Student: Which surface does this nanobody cover? Its target is large ribosomal subunit protein eL30 from a Candidatus Bathyarchaeota archaeon.

Target: MSTVEISRSILNAVRTGRVYIGSKSTLKSVMFRRVRLVILAENTPKDLADSISYYCKLAGIPIYIYKGSSIELGRVCGKPFPVSALGIRDPGDSNILELVSMELG

Starting binder: EVQLVESGGGLVQPGGSLRLSCAASGVTFSNNAMGWFRQAPGKGREFVATHRNFGGTDRTNYADSVKGRFTISRDNAGNSVYLQMNSLRAEDTAVYYCLFRQLTIYPDEPPKSYWGQGTQVTVSS

Computed backbone of the complex, before any changes:
Amino acid sequence: MSTVEISRSILNAVRTGRVYIGSKSTLKSVMFRRVRLVILAENTPKDLADSISYYCKLAGIPIYIYKGSSIELGRVCGKPFPVSALGIRDPGDSNILELVSMELG
Amino acid sequence: EVQLVESGGGLVQPGGSLRLSCAASGVTFSNNAMGWFRQAPGKGREFVATHRNFGGTDRTNYADSVKGRFTISRDNAGNSVYLQMNSLRAEDTAVYYCLFRQLTIYPDEPPKSYWGQGTQVTVSS
């Protein structure tokens, strides 16, 4: 139920906002402190997740683990490829920041 | 380690006011929620008010039963949270608990909730 809401909100953010898609783009965006939220797939490789998490912790950028694989997250983003990580700079018309904060606590 | 120290409870007449304080140590200033829950005798713990910081945005939320009467605030450093309770009613009688919750997931630091010991608020003639 909340996964469906979050999935719709992610797509809305991709369509109407500023979102960095893919592990390299996301990592770079975190290192330059360009994003307000990072979303990782459930199966994001540990080395990648640890690298992204390190810089997120330094920058005070929150992380949400999407309840699904990179294949599912890719579909959610409207992409024909798996997505292990994305970074949200501008949520656009989406309520993704609100939804994630409510689910995390 | 995160520690929460509550104060400000007491006995007050209906229509009166109280101000609760919760001092937190060992906490981060961003991507967290602080707030108040309460528990009346024989009932479950009920949400009262919360202040959230997440992704650079601050937001407050209140239970419907307290809107317009209670106000949550935090200090500039985000280490203390306050609950101003006005127009108190008998139904507000409860033990009030401070909550701190981390709103992010890092590999070695899962989200965690911390609770204070509680402070008694009694509204009686």
């Amino acid at each position: 139920m909340s996964t469906v809401e979050i999935s719709r909100s992610i797509l809305n953010a991709v369509r109407t906002g500023r979102v960095y898609i893919g592990s390299k783009s996301t990592l770079k965006s975190v290192m330059f402190r360009r994003v307000r939220l990072v979303i990782l797939a459930e199966n994001t490789p540990k080395d990648l997740a640890d690298s992204i998490s390190y810089y997120c912790k330094l920058a005070g950028i929150p992380i949400y683990i999407y309840k699904g694989s990179s294949i599912e997250l890719g579909r959610v983003c409207g992409k024909p490829f798996p997505v292990s990580a994305l970074g949200i700079r501008d949520p656009g018309d989406s309520n993704i920041l609100e939804l994630v904060s409510m689910e995390l606590g | 380690e995160v520690q929460l120290v509550e104060s400000g409870g007491g006995l007050v007449q209906p229509g009166g006011s109280l101000r609760l304080s919760c001092a937190a140590s060992g906490v981060t200033f961003s991507n967290n929620a602080m707030g108040w829950f309460r528990q009346a005798p024989g009932k479950g713990r009920e949400f009262v008010a919360t202040h959230r910081n997440f992704g650079g945005t601050d937001r407050t939320n209140y239970a419907d039963s307290v809107k317009g009467r209670f106000t949550i605030s935090r200090d500039n450093a985000g280490n203390s949270v306050y609950l101003q309770m006005n127009s108190l009613r008998a139904e507000d009688t409860a033990v009030y608990y401070c909550l701190f919750r981390q709103l992010t997931i890092y590999p070695d630091e899962p989200p965690k909730s911390y609770w204070g010991q509680g402070t008694q608020v009694t509204v009686s003639s």

Tutor: It covers the target's strands around Arg36 and Ile63, the helix bearing Ser53, and the C-terminal stretch from Leu97 to Gly105, mainly using CDR2 and CDR3. Numbering is sequential along each chain, with no antibody scheme. All structures and binding effects here are computed, not measured.

Student: Rate S30F with R101E as a change to binding.

Tutor: Very harmful, most likely. Binder Ser30 only grazes target Gly60, but binder Arg101 hydrogen-bonds to the backbone of target Leu104 and rests against Gly105. The mutant has no reliable placement. Glutamate cannot donate that bond, though the bulky phenylalanine may also matter.

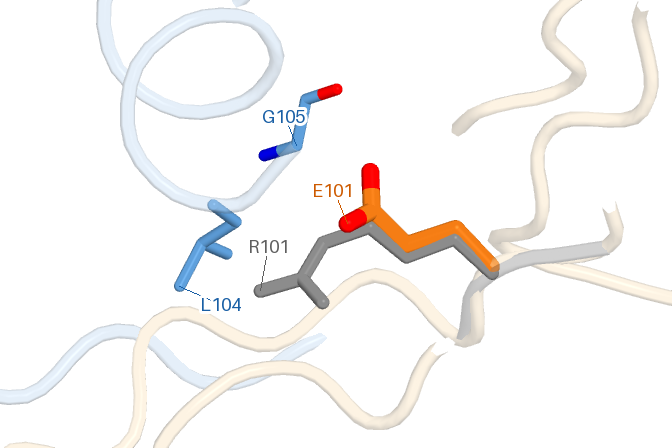
R101E is overlaid on the earlier pose near target Leu104 and Gly105, with the old side chain gray, the new orange and the target blue. In every panel, a dashed line is a polar contact in that particular model; a bond that most other predictions lack is treated as absent in the text.

Student: With L103M and P107R, does the binder become less sticky?

Tutor: Yes, it is predicted to be less sticky. Binder Met103 keeps leucine's contacts and adds target Ser101. Binder Arg107 trades proline's packing against target Ser53 for a hydrogen bond to the Thr44 backbone. Meanwhile, binder Thr104 loses its bond to target Ile63, which may outweigh the gains.

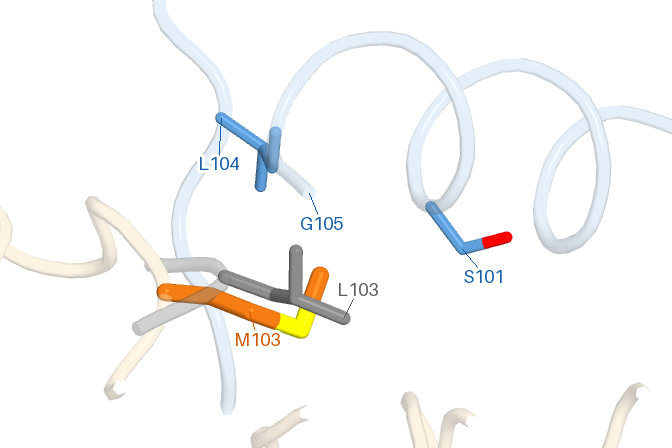
L103M is shown with target Ser101, Leu104 and Gly105.

Student: Can T57D with I105T out-bind the running best, still the starting design?

Tutor: Yes, it is expected to, and it becomes the running best. Binder Asp57 turns a hydrogen bond with target Arg36 into a salt bridge. Binder Thr105 gives up target Leu104 but keeps the backbone pairing with Ile63 and contact with Ile65. Binder Asp108 also gains a salt bridge to target Lys57. Better charge pairing plausibly helps, although neither substitution is tested alone.

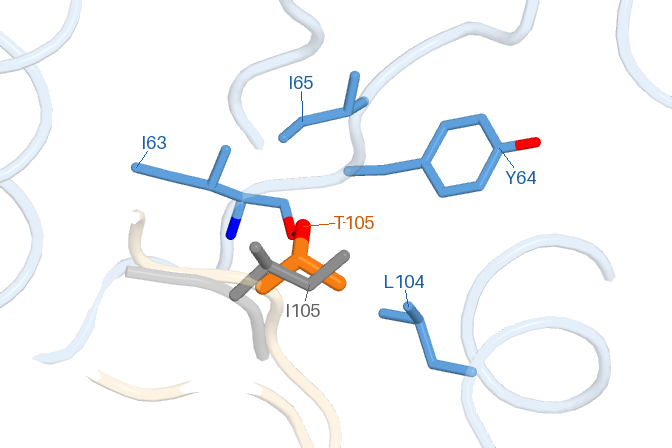
I105T is shown with target Ile63, Tyr64, Ile65 and Leu104.

Student: Would it bind better or worse after L103M and T104R?

Tutor: Far worse, by prediction. Binder Thr104 sits against target Pro62 and bonds to the Ile63 backbone. Arginine instead lies along target Ile63 and Ile65, while binder Met103 moves toward target Pro62. The binder shifts, and its Phe54 loses target Leu37 and Leu104. Perhaps arginine is too long for this spot.

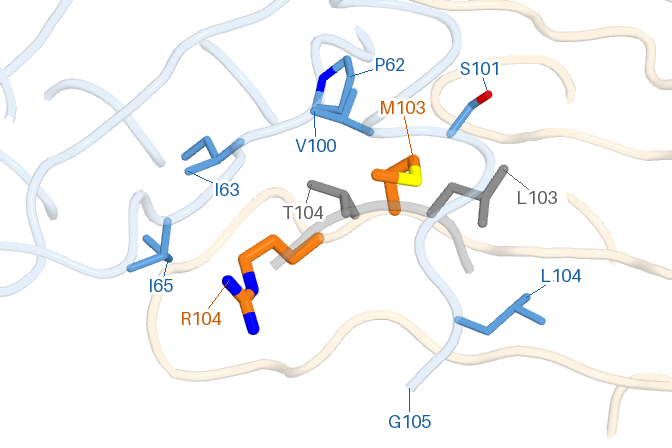
L103M and T104R are shown with target Pro62, Ile63, Ile65 and Leu104.

Student: Is D57P with Y106R an upgrade over the running best?

Tutor: No, it is a steep predicted downgrade. Binder Pro57 cannot keep the salt bridge to target Arg36. Binder Tyr106 lies against target Lys57 and Ile63, whereas arginine merely brushes Ser53, and the binder shifts. A positive charge may be unwelcome beside that lysine.

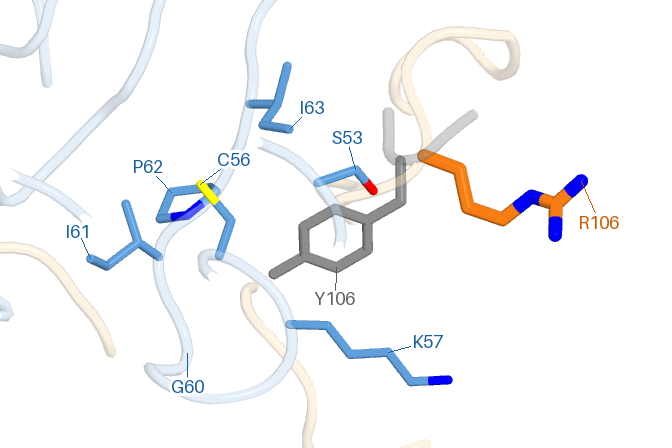
Y106R is shown with target Ser53, Lys57 and Ile63.

Student: Predict the effect of N31V and G55E on complex formation.

Tutor: It is predicted to be strongly disfavoured. Binder Asn31 hydrogen-bonds to the backbone of target Gly60, and the backbone of binder Gly55 bonds to target Arg36. No convincing complex emerges for the mutant. Valine lacks asparagine's polar group, and glutamate may crowd the site.

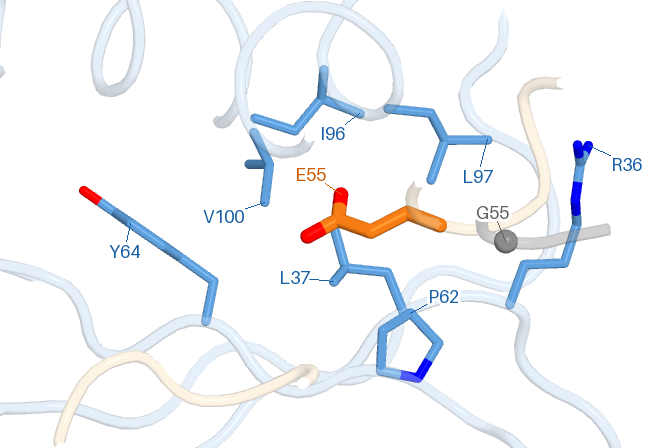
G55E is overlaid on the earlier pose near target Arg36, Pro62 and Leu97.

Student: How would you rate D57T with T105V?

Tutor: Harmful, the prediction suggests. The salt bridge to target Arg36 reverts to a hydrogen bond, and binder Val105 loses the backbone pairing with target Ile63. Valine is about threonine's size, so bulk alone hardly explains that loss.

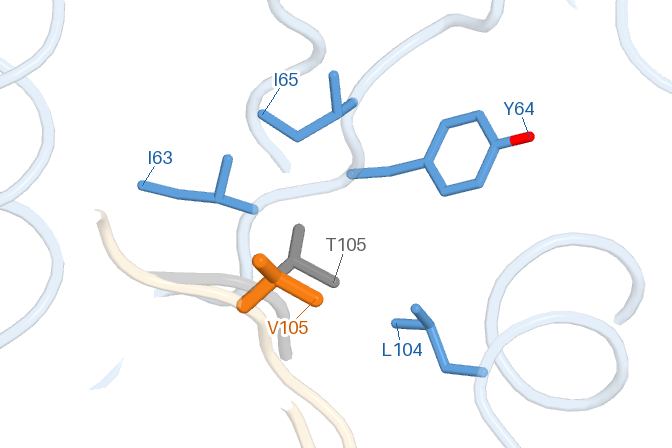
T105V is shown with target Ile63, Ile65 and Leu104.

Student: Do F54I and R101V make the binder less sticky?

Tutor: Yes, far less, as modelled. Binder Phe54 nestles among target Leu37, Pro62, Leu97, Val100, Ser101 and Leu104. Isoleucine probably covers that largely hydrophobic patch poorly, and valine cannot replace binder Arg101's hydrogen bond. The mutant cannot be placed with confidence.

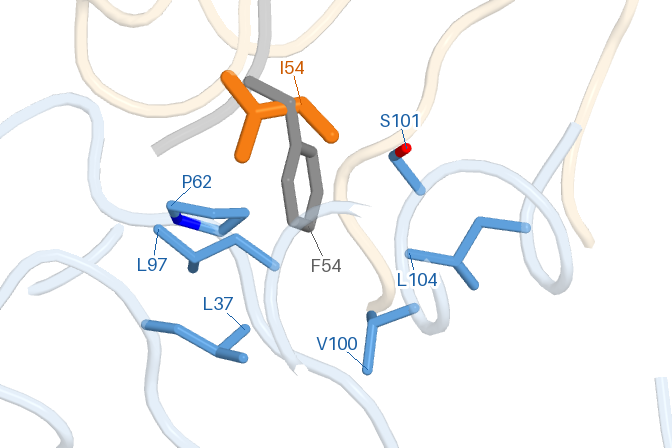
F54I is overlaid on the earlier pose near target Leu37, Pro62, Leu97 and Leu104.

Student: Can the R101Y and T105W mutant out-bind the running best?

Tutor: No, it is expected to fall far short, with no dependable binding arrangement. Tryptophan may be too large where binder Thr105 pairs with target Ile63, and tyrosine may miss arginine's bond to target Leu104.

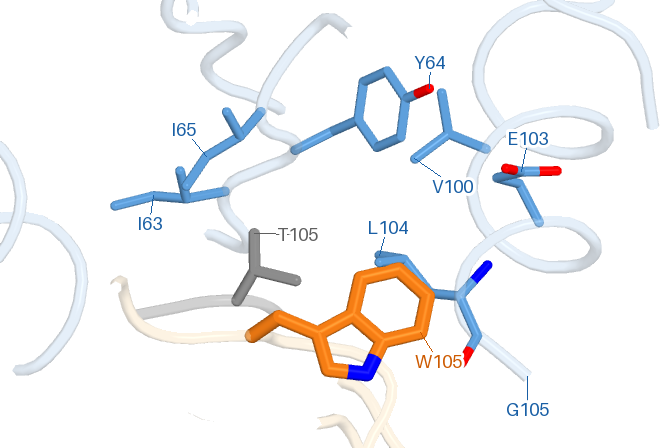
T105W is overlaid on the earlier pose near target Ile63, Ile65 and Leu104.

Student: Is binding better or worse after A33M and Q102E?

Tutor: Better, by prediction, so both join the running best. Binder Ala33 has no stable contact, and methionine just grazes target Gly105. Binder residue 102 only brushes target Leu104, before and after. Some contacts even disappear, including binder Asp108's salt bridge to target Lys57. The contacts do not explain this gain.

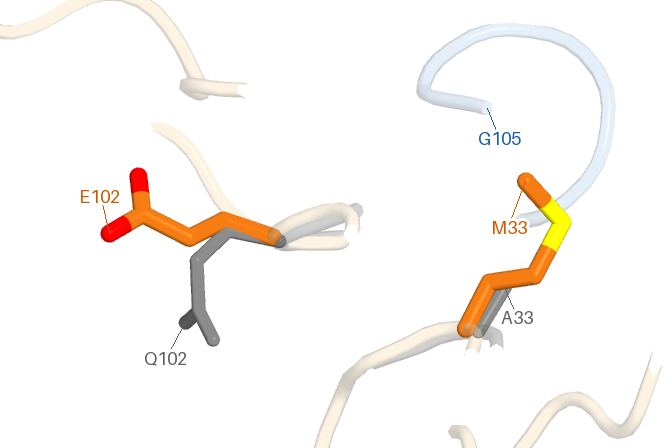
Q102E and A33M are shown with target Gly105.

Student: Are L103V and P107S an upgrade?

Tutor: No, they are a large computed downgrade. Binder Leu103 leans on target Leu104, and binder Pro107 on target Ala49 and Ser53. The mutant finds no trustworthy placement. Valine has less reach and serine may loosen the loop, so either could contribute.

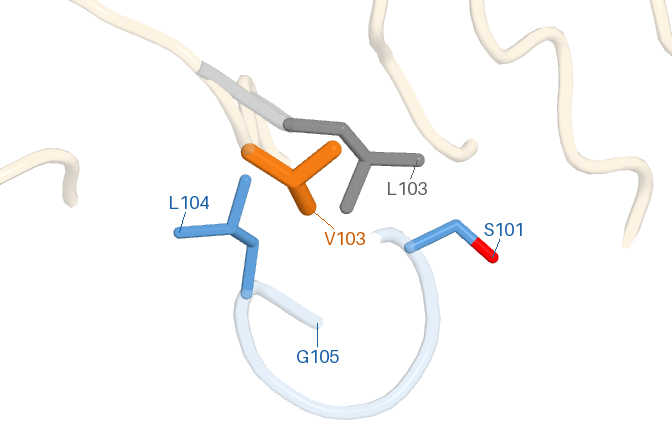
L103V is overlaid on the earlier pose near target Ser101, Leu104 and Gly105.

Student: What do you predict for complex formation with L103W and P107R?

Tutor: It is predicted to be disfavoured. The binder docks differently: its Trp103 meets target Arg36, Pro62 and Leu97 instead of Leu104, and its Arg107 only skims target Leu58. The new packing apparently does not repay what leucine and proline supply.

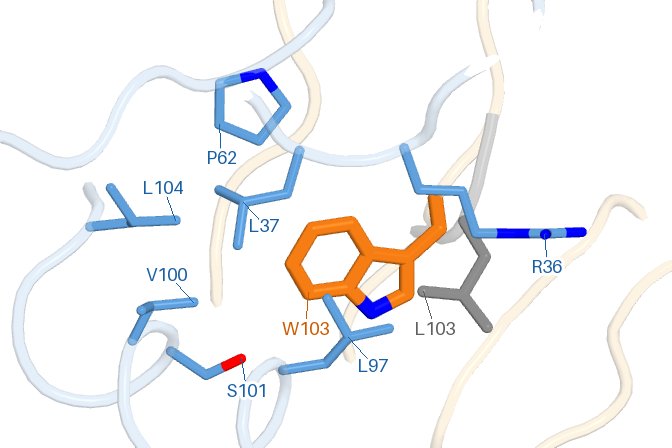
L103W is shown near target Arg36, Pro62 and Leu97, with the old binder overlaid on the new pose.

Student: Rate F54M together with T104F.

Tutor: Severely harmful, most likely, with no credible complex modelled. Methionine lacks the flat ring that binder Phe54 sets against the hydrophobic patch. Phenylalanine removes the hydroxyl of binder Thr104, probably costing its bond to target Ile63.

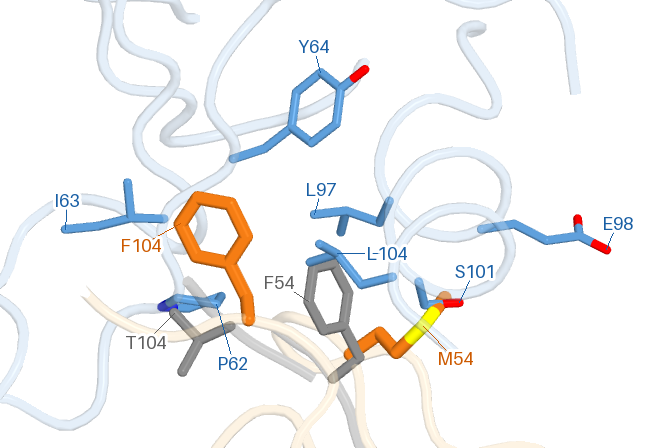
F54M and T104F are overlaid on the earlier pose near target Pro62, Ile63 and Leu97.

Student: Is the binder less sticky with F54L and Y106R?

Tutor: Yes, it is predicted to be much less sticky. Binder Phe54 covers its patch, and binder Tyr106 touches target Ser53, Lys57 and Ile63. The mutant sits differently, and neither replacement holds a lasting contact, suggesting that one or both rings help seat the binder.

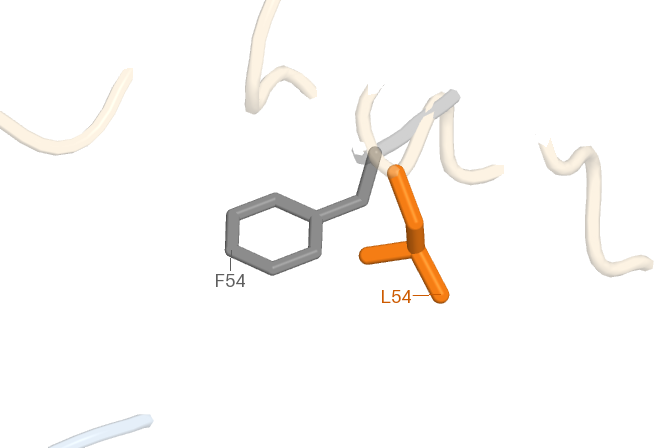
F54L is shown with the old binder overlaid on the new pose.

Student: Can F29T with G55A out-bind the running best?

Tutor: Yes, in the prediction it can, and both are carried forward. Binder Ala55 keeps the backbone bond to target Arg36 and adds packing against Arg36 and Leu97, although binder Phe54 loses target Leu37. The methyl may fill a small gap. Binder residue 29 has no stable target contact either way, but could act indirectly.

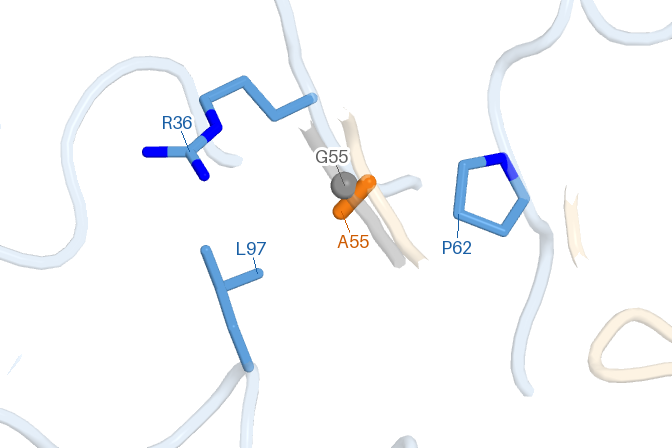
G55A is shown with target Arg36, Pro62 and Leu97.

Student: Would it bind better or worse after A55G and Y106K?

Tutor: Much worse, as computed, with no reliable placement. Glycine removes the methyl's packing, and lysine replaces the ring resting on target Ser53. Earlier designs tolerate that glycine, so suspicion leans toward the lysine, perhaps repelled by target Lys57.

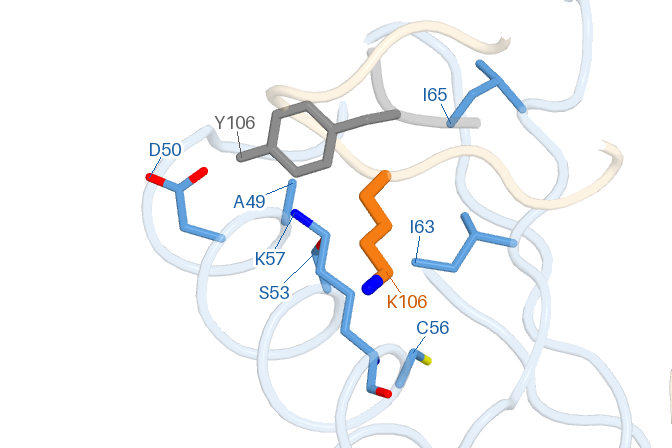
Y106K is overlaid on the earlier pose near target Ser53, Lys57 and Ile63.

Student: Which design is best overall?

Tutor: The one carrying F29T, A33M, G55A, T57D, Q102E and I105T. It is predicted to bind far better than the start, with a confidently modelled interface.

Final binder: EVQLVESGGGLVQPGGSLRLSCAASGVTTSNNMMGWFRQAPGKGREFVATHRNFAGDDRTNYADSVKGRFTISRDNAGNSVYLQMNSLRAEDTAVYYCLFRELTTYPDEPPKSYWGQGTQVTVSS

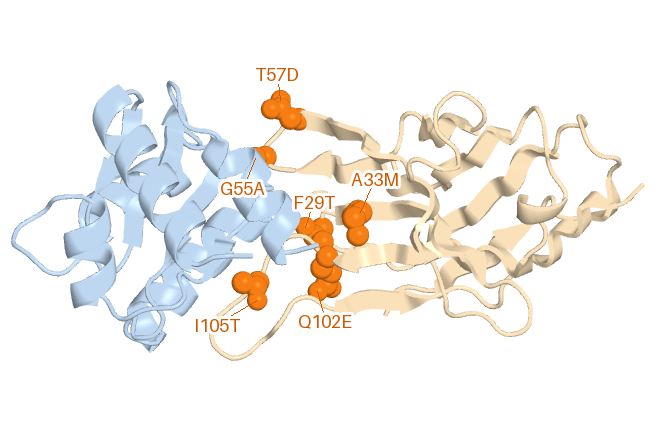
The final complex has the target pale blue and the binder pale orange, with side chains that differ from the start as orange spheres.

Student: What does this target want from a binder?

Tutor: In the binder's CDR2, the predictions favour aromatic Phe54 on the hydrophobic patch, small Ala55 beside it, and acidic Asp57 facing target Arg36. In CDR1, they favour Asn31 bonding to the backbone of target Gly60. In CDR3, they favour Arg101 and Leu103 at the target's C-terminus, compact Thr104 and Thr105 bonding to target Ile63, and Tyr106 and Pro107 against the target's Ser53 helix.

They disfavour mutants that replace the binder's Phe54, Arg101 or Pro107, add bulk at 104 or 105, or put positive charge at 106. Since substitutions come in pairs, each single-position preference remains an inference.